Designing a minibinder for a Desulfovibrio SRPBCC domain-containing protein

The binder covers a largely nonpolar surface of the target, an SRPBCC domain-containing protein from Desulfovibrio. That surface takes in parts of two strands, neighbouring loops and a helix, with a few polar side chains among its leucines and aromatic rings. The binder has 71 residues. All structures and outcomes here come from computer models, and none has been checked by experiment.

Target sequence, possibly one domain of the full protein: MSGLFSHIMERTITVEATPWTLWKVLTEFSGYGSWNALYPEAEGAPRVGADIDAFVRLVSDKPMRTTLRVLAAEHSKELVWMARYALPGFLDMTHCFIIAPVDRYGSRFTHGIRVSGILTPLYAKALRNVAEPNLERMTQSLKARAEARR

Starting binder sequence: DDARGPRVTVYDRDEDGRLLSPADYVILAADLFPENDEAAVELRLRDLRTGERRVIVVRPGSKNVELIPDP

Structure prediction before any mutation:
């Protein structure tokens, strides 16, 4: 699976907000339209097994409707979801979010998208030119929004 | 002309459900279905034996398409 074909994009930043505050911004899906360039819309619950009905700018700047299945959700620590296109092994996208405390009032926020499957090479240019910039914008906007709430 | 790229076997059936000869294809392009089905992928294929092109849509639960692992 990991050796089939994969594209990994990851960002790590320090945020001057508590893990709880970061979690709140990350999981208030109804607010995504005001800040999140990667996921301009989302609806659902941050609970393992739940489906989040979302739109994503992964391979095109035109948002594409996508169902995200929550695989992990530990409050203020970890959120993981995935989307599967077509059949298993064709094209899978997994987004992992890790939050860790740094001193009393800060957090380290790491998140990354792994795209994998046999179709991944056909999207390599689009992932670099669309997904990576939108991941970067999401990263900086999450930081700004969380820090504004401290 | 070349066989580079990801490959699939397509299992076509006639009206009675009988399996026709399966054929292997290279995927030339793939589009995430842009309109109203976010999990479907449209594949543009070329038959590895004959060079004939076709377009298929693969959806969750499709049973007529199978991966060929890249060598």
């Amino acid at each position: 699976m990991s050796g089939l074909f994969s594209h990994i994009m990851e960002r790590t930043i320090t945020v001057e907000a508590t893990p709880w505050t970061l979690w709140k911004v990350l999981t208030e899906f109804s607010g995504y339209g005001s800040w999140n360039a990667l996921y301009p819309e989302a609806e659902g619950a941050p609970r393992v097994g739940a489906d989040i009905d979302a739109f994503v700018r992964l391979v095109s700047d035109k948002p594409m409707r996508t169902t995200l299945r929550v695989l992990a959700a530990e409050h203020s620590k970890e959120l993981v979801w995935m989307a599967r296109y077509a059949l298993p092994g064709f094209l899978d996208m997994t987004h992992c979010f890790i939050i860790a405390p740094v001193d009393r009032y800060g957090s380290r926020f790491t998140h990354g998208i792994r795209v994998s499957g046999i179709l991944t090479p056909l999207y390599a240019k689009a992932l670099r030119n669309v997904a990576e910039p939108n991941l970067e914008r999401m990263t900086q906007s999450l930081k700004a929004r969380a820090e504004a709430r401290r | 002309d070349d066989a580079r790229g990801p490959r699939v076997t397509v299992y076509d059936r006639d009206e009675d459900g009988r399996l026709l000869s399966p054929a292997d294809y290279v995927i030339l392009a793939a589009d995430l279905f842009p309109e109203n089905d976010e999990a479907a992928v449209e594949l543009r294929l070329r038959d590895l034996r004959t060079g004939e092109r076709r377009v298929i849509v693969v959806r969750p639960g499709s049973k007529n398409v199978e991966l060929i692992p890249d060598p």

Every substitution is in the binder. Each trial is compared with the working design, the best found up to that point, which at first is the starting sequence.

Trial 1. What happens when two strand residues shrink, in L43→G/V58→A? Result: the variant is a far poorer predicted binder, and the working design stays. Binder L43 rests on target L119, and V58 on target A86 and L87. Glycine removes one side chain and alanine trims the other, and the model finds no reliable placement for the variant. Lost nonpolar packing is a likely cause, though glycine may also weaken the strand.

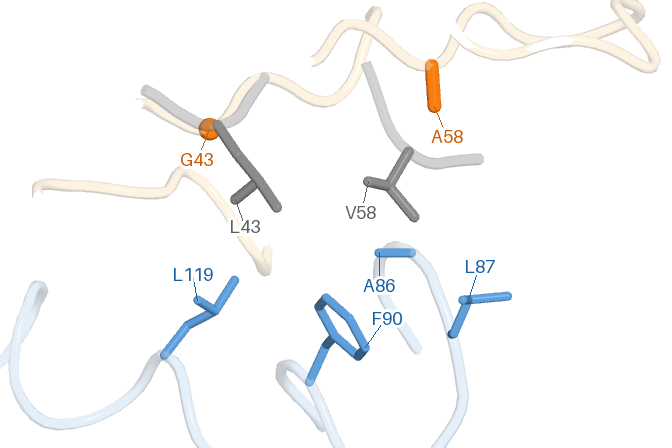
L43→G/V58→A laid onto the earlier pose near target A86, L87, F90 and L119, with old side chains gray, new ones orange and target residues blue. In every panel, a dashed line is a polar contact in that particular model; the text follows the consensus of the predictions, so the two can differ.

Trial 2. What about a glutamine in a loop and a proline in the fifth strand, A39→Q/L67→P? Result: the pair is expected to help, and both enter the working design. Binder A39 offers only a backbone hydrogen bond to the backbone of target A86. Q39 keeps it, lies against target T66, T67 and Y85, and adds hydrogen bonds to the backbone of target T67 and R84. Binder P67 meets target G89, F90 and I118, as leucine did. Binder E38 loses its hydrogen bond to target T67, and A30 its packing against target Y123. Glutamine's reach and amide group plausibly outweigh these losses, but its effect is not separated from proline's.

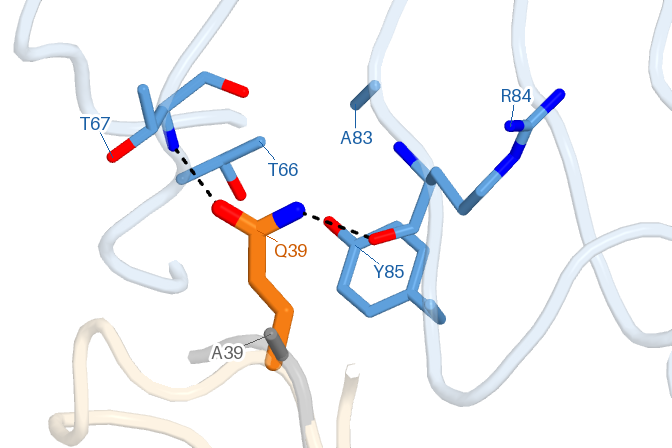
A39→Q beside target T66, T67, A83, R84 and Y85.

Trial 3. How does the binder take a charge reversal and a larger strand residue, R7→E/A30→T? Result: these substitutions are expected to hurt badly and are dropped. Binder R7 only grazes target I118, whereas A30 sits against target L119 and hydrogen-bonds through its backbone to target Y123. The variant has no dependable pose. A branched threonine may crowd that close approach, although the charge reversal could also matter.

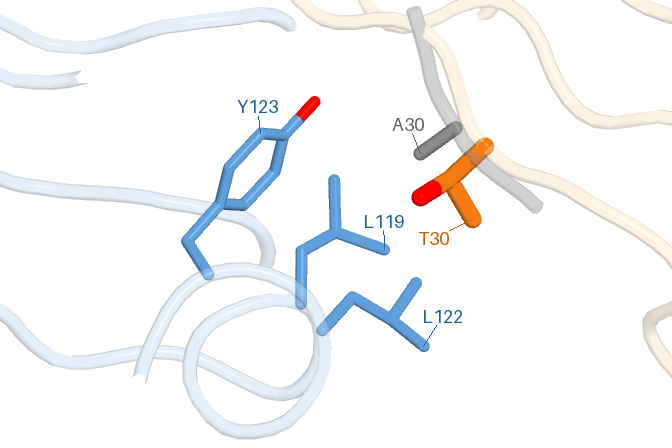
A30→T laid onto the earlier pose, with target L119, L122 and Y123.

Trial 4. What do two tyrosines do, in L32→Y/V41→Y? Result: this is a poorer predicted binder, so neither is kept. Binder L32 contacts target M64 and Y85, while V41 contacts target Y85, A86 and L119. With rings at both positions, the model cannot place the binder confidently. The space around target Y85 may suit compact aliphatic groups better.

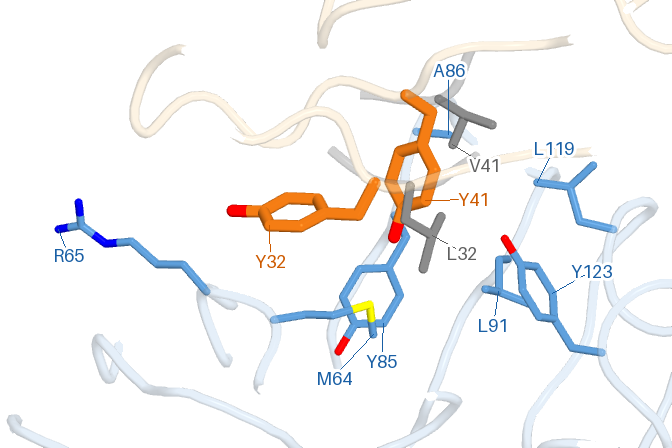
L32→Y/V41→Y near target M64, Y85, A86, L91, L119 and Y123.

Trial 5. What follows from two polar loop substitutions, R4→N/A40→S? Result: the variant is a better predicted binder and becomes the working design. Neither old residue has a consistent contact with the target. N4 has none either, and S40 only brushes target A86. The contacts do not explain the gain.

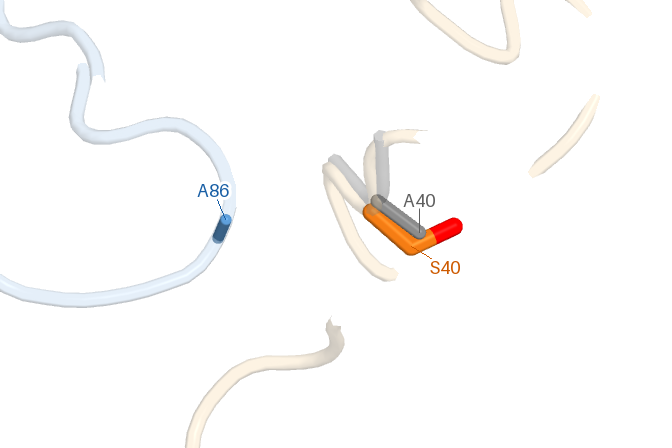
A40→S next to target A86.

Trial 6. Suppose two nonpolar residues change shape, as in L32→M/V58→I? Result: the change is expected to hurt, and the working design stands. Binder M32 retains leucine's contacts with target M64, Y85 and L91 and adds Y123. Binder I58 retains target A86 and L87 and adds F90. Touching more residues is therefore no guarantee of improvement. Methionine's flexibility or isoleucine's extra bulk may carry a cost, but the contacts show no clear reason.

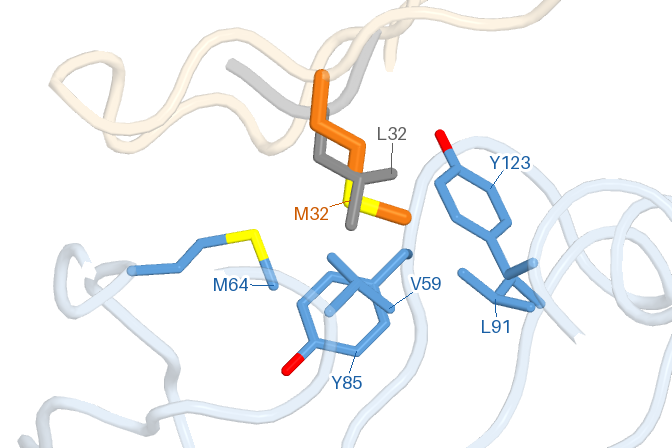
L32→M among target V59, M64, Y85, L91 and Y123.

Trial 7. What if one charge is added and another removed, with V41→K/D70→S? Result: a much poorer predicted binder emerges and is set aside. Binder K41 hydrogen-bonds to the backbone of target Y85 but gives up valine's packing against target Y85, A86 and L119. S70 still meets target F5. Nearby contacts rearrange: binder A30 leaves target L119, which L32 now reaches, and binder F33 replaces L32 and P34 against target M64. One hydrogen bond probably cannot repay putting a charge into this nonpolar patch.

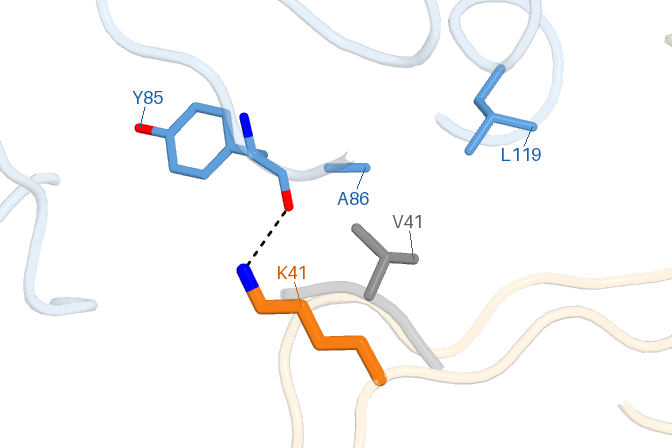
V41→K with target Y85, A86 and L119.

Trial 8. How does shifting bulk along the second strand fare, in A30→I/L32→V? Result: it is expected to hurt severely and is not carried forward. No convincing pose remains. Binder A30 lies close to target L119 and Y123, where isoleucine, like threonine earlier, may be too large. Valine may also be too short to span target M64, Y85 and L91 as L32 does.

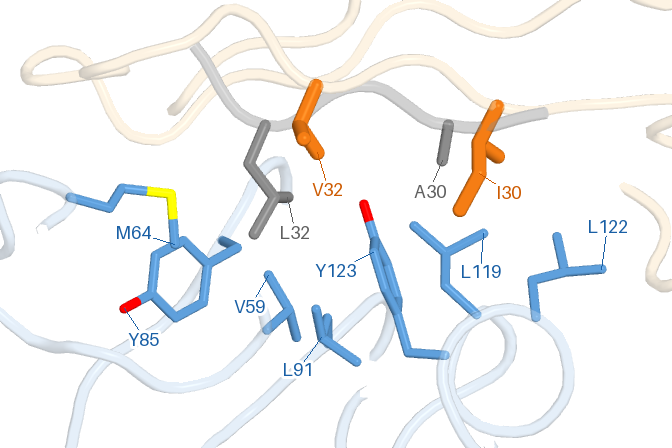
A30→I/L32→V near target M64, Y85, L91, L119, L122 and Y123.

Trial 9. What comes of moving an acidic group from a loop to a strand, through D37→N/L43→D? Result: the variant is a far poorer predicted binder, leaving the working design unchanged. Binder D37 forms a salt bridge with target R65, which neutral asparagine cannot make. D43 puts a charge where leucine covers target L119. The variant's placement is uncertain, and either loss could contribute, though both replacements of L43 so far accompany a steep fall.

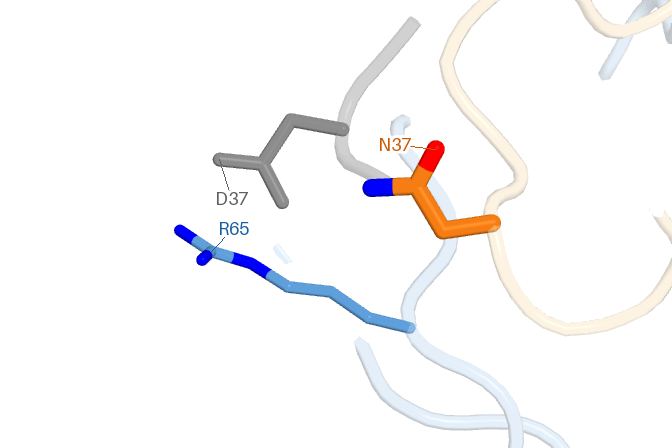
D37→N laid onto the earlier pose beside target R65.

Trial 10. What do larger nonpolar residues in two loops bring, with G5→L/S62→M? Result: they are expected to help, and both join the working design. Binder G5 has no lasting contact, while L5 lightly touches target L122. Binder M62 meets target L87, as serine did, but presents a longer, greasier side chain. Better cover of these target leucines is a reasonable inference, with the share of each substitution unknown.

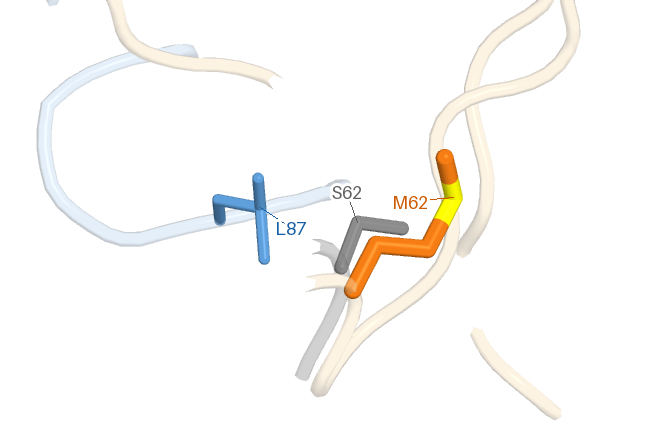
S62→M next to target L87.

Trial 11. What if one strand loses an isoleucine and another gains one, in I27→T/V58→I? Result: the pair is expected to hurt greatly and is discarded. Binder I27 contacts target L119, and V58 contacts target A86 and L87, but the variant yields no trustworthy pose. Since I58 allows a pose in trial 6, suspicion leans toward the smaller, more polar T27, although the two backgrounds differ.

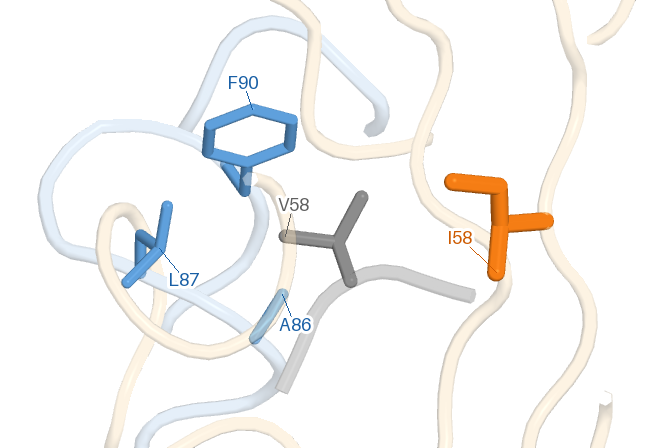
V58→I laid onto the earlier pose, with target A86, L87 and F90.

Trial 12. How do an aromatic ring and a swap of basic residues fare, in Q39→F/R59→K? Result: this makes a poorer predicted binder, and Q39 and R59 stay. Binder F39 keeps the backbone bond to target A86 and still touches target T67. It loses glutamine's hydrogen bonds to the target backbone at T67 and R84, along with packing against target T66 and Y85. Binder K59, like arginine, only skims target A86 and L87. Among other shifts, binder V41 leaves target Y85 and F33 reaches it. The missing amide seems the likeliest explanation.

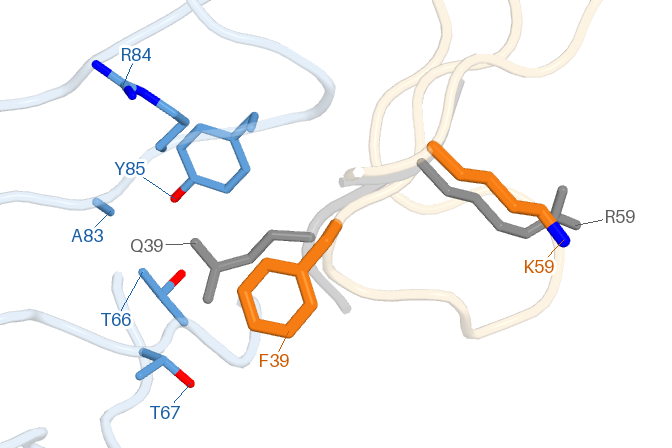
Q39→F/R59→K, shown with target T66, T67, A83, R84 and Y85.

Trial 13. What about two acidic residues, Q39→E/P67→D? Result: they are expected to hurt substantially, and neither is adopted. Glutamate resembles glutamine in shape, yet binder E39 retains only a faint touch on target A86. Its carboxylate cannot donate hydrogen bonds as an amide can, which may explain the loss. Binder D67 loses target G89 and holds a charge against target F90 and I118. Binder L32 and V41 also come away from target Y85, and V58 from target A86.

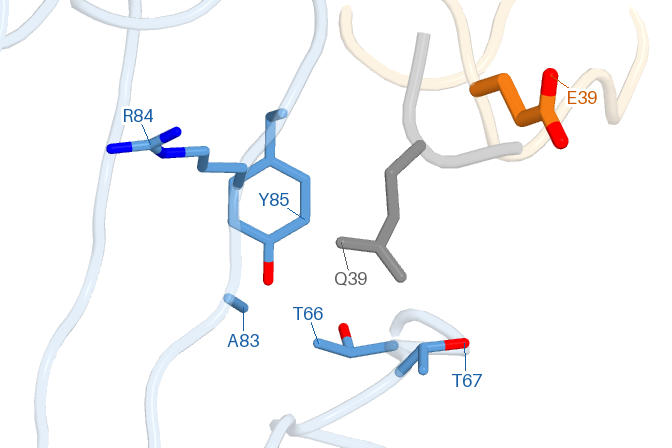
Q39→E near target T66, T67, A83, R84 and Y85.

Trial 14. What happens when two loop aspartates are replaced, in D37→G/D70→P? Result: the variant is a better predicted binder and takes over as the working design. Binder G37 gives up aspartate's contact with target R65, so that contact appears dispensable, which points toward L43→D as the main trouble in trial 9. Binder P70 meets target F5, as aspartate did. Its nonpolar ring may suit phenylalanine better, though glycine could also ease its own loop.

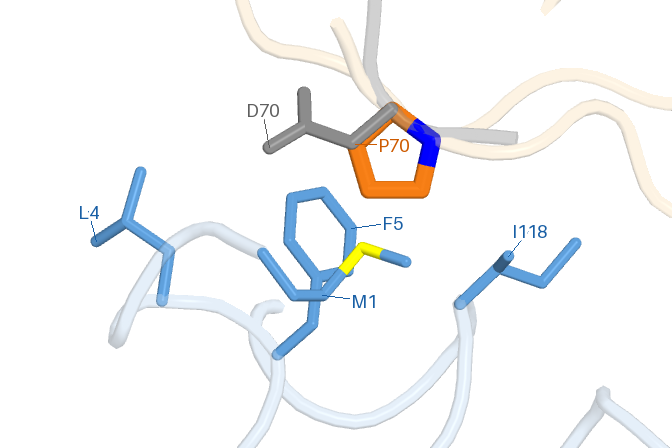
D70→P with target M1, L4, F5 and I118.

Trial 15. How does the design respond to two shorter side chains, V41→A/M62→S? Result: a large loss in predicted binding follows, so V41 and M62 remain. Binder A41 scarcely reaches target A86 and no longer meets target Y85 or L119. S62 still touches target L87. Binder Q39, though unchanged, loses its hydrogen bonds to the target backbone at T67 and R84. Earlier working designs tolerate S62, so valine is probably the greater loss, perhaps because it helps hold Q39 in place.

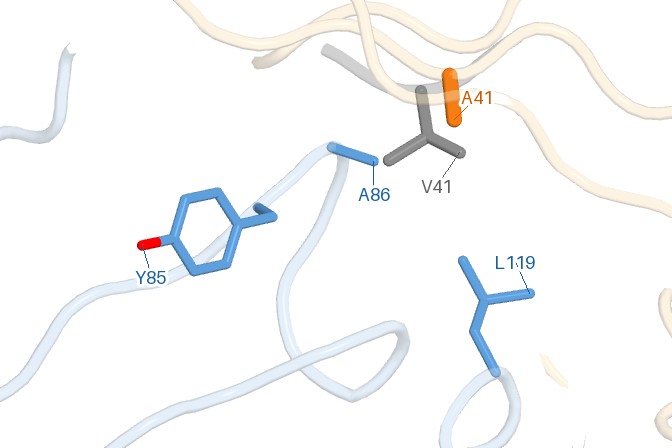
V41→A beside target Y85, A86 and L119.

Trial 16. What does a strand tyrosine do alongside a loop proline, in L32→Y/R59→P? Result: the combination is expected to hurt heavily and is left behind. Binder L32 nestles among target M64, Y85, L91 and Y123, but Y32 has no stable contact. P59 loses arginine's light touch on target A86 and L87. Binder M62 also leaves target L87, and P67 leaves target G89. As in trial 4, tyrosine may not fit, though proline could distort its loop too.

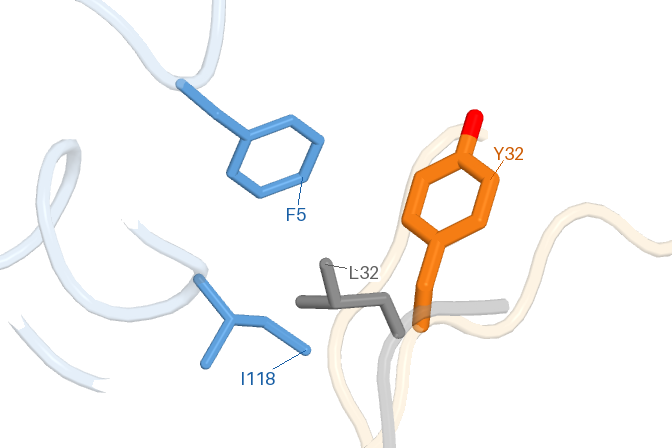
L32→Y with the old binder laid onto the new pose, and target F5 and I118 drawn.

Trial 17. What if two charged strand residues become neutral, through R7→I/E66→S? Result: the variant is a poorer predicted binder, and the working design holds. Binder I7 grazes target I118 much as arginine does, and S66 loses glutamate's marginal contact with target F90. These small differences do not account for the outcome.

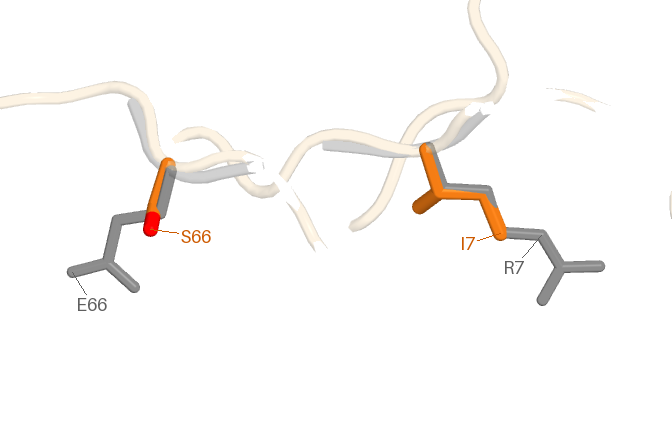
R7→I/E66→S, with no target residue close enough to be drawn.

The best design overall comes from trial 14 and carries R4→N/G5→L/D37→G/A39→Q/A40→S/S62→M/L67→P/D70→P. It is a far better predicted binder than the starting sequence, and its interface is modelled with confidence.

Final binder sequence: DDANLPRVTVYDRDEDGRLLSPADYVILAADLFPENGEQSVELRLRDLRTGERRVIVVRPGMKNVEPIPPP

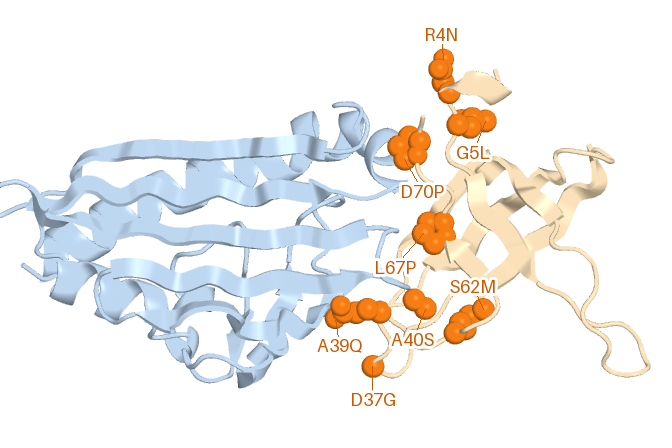
The whole final complex, with the target pale blue, the binder pale orange and side chains that differ from the start as orange spheres.

What does this target want from a binder? Because substitutions come in pairs, each preference is an inference. The predictions favor a well-fitted aliphatic centre: binder L32 among target M64, Y85, L91 and Y123, V41 across target Y85, A86 and L119, and V58 on target A86 and L87. Binder I27 and L43 cover target L119, joined by a small A30 whose backbone bonds to target Y123. Beside this centre, they favor glutamine at binder position 39, a neutral amide able to hydrogen-bond to the target backbone at T67 and R84.

Around the rim, the favored design offers nonpolar side chains: binder M62 on target L87, V8 on target F90, P67 on target G89, F90 and I118, P70 on target F5, P6 on target I118 and L122, and P34 on target M64. The predictions argue against charges at binder positions 39, 41, 43 and 67, tyrosine at 32 or 41, extra bulk at 30, and shrinking the central aliphatic residues. They favor keeping that close fit over simply touching more of the target.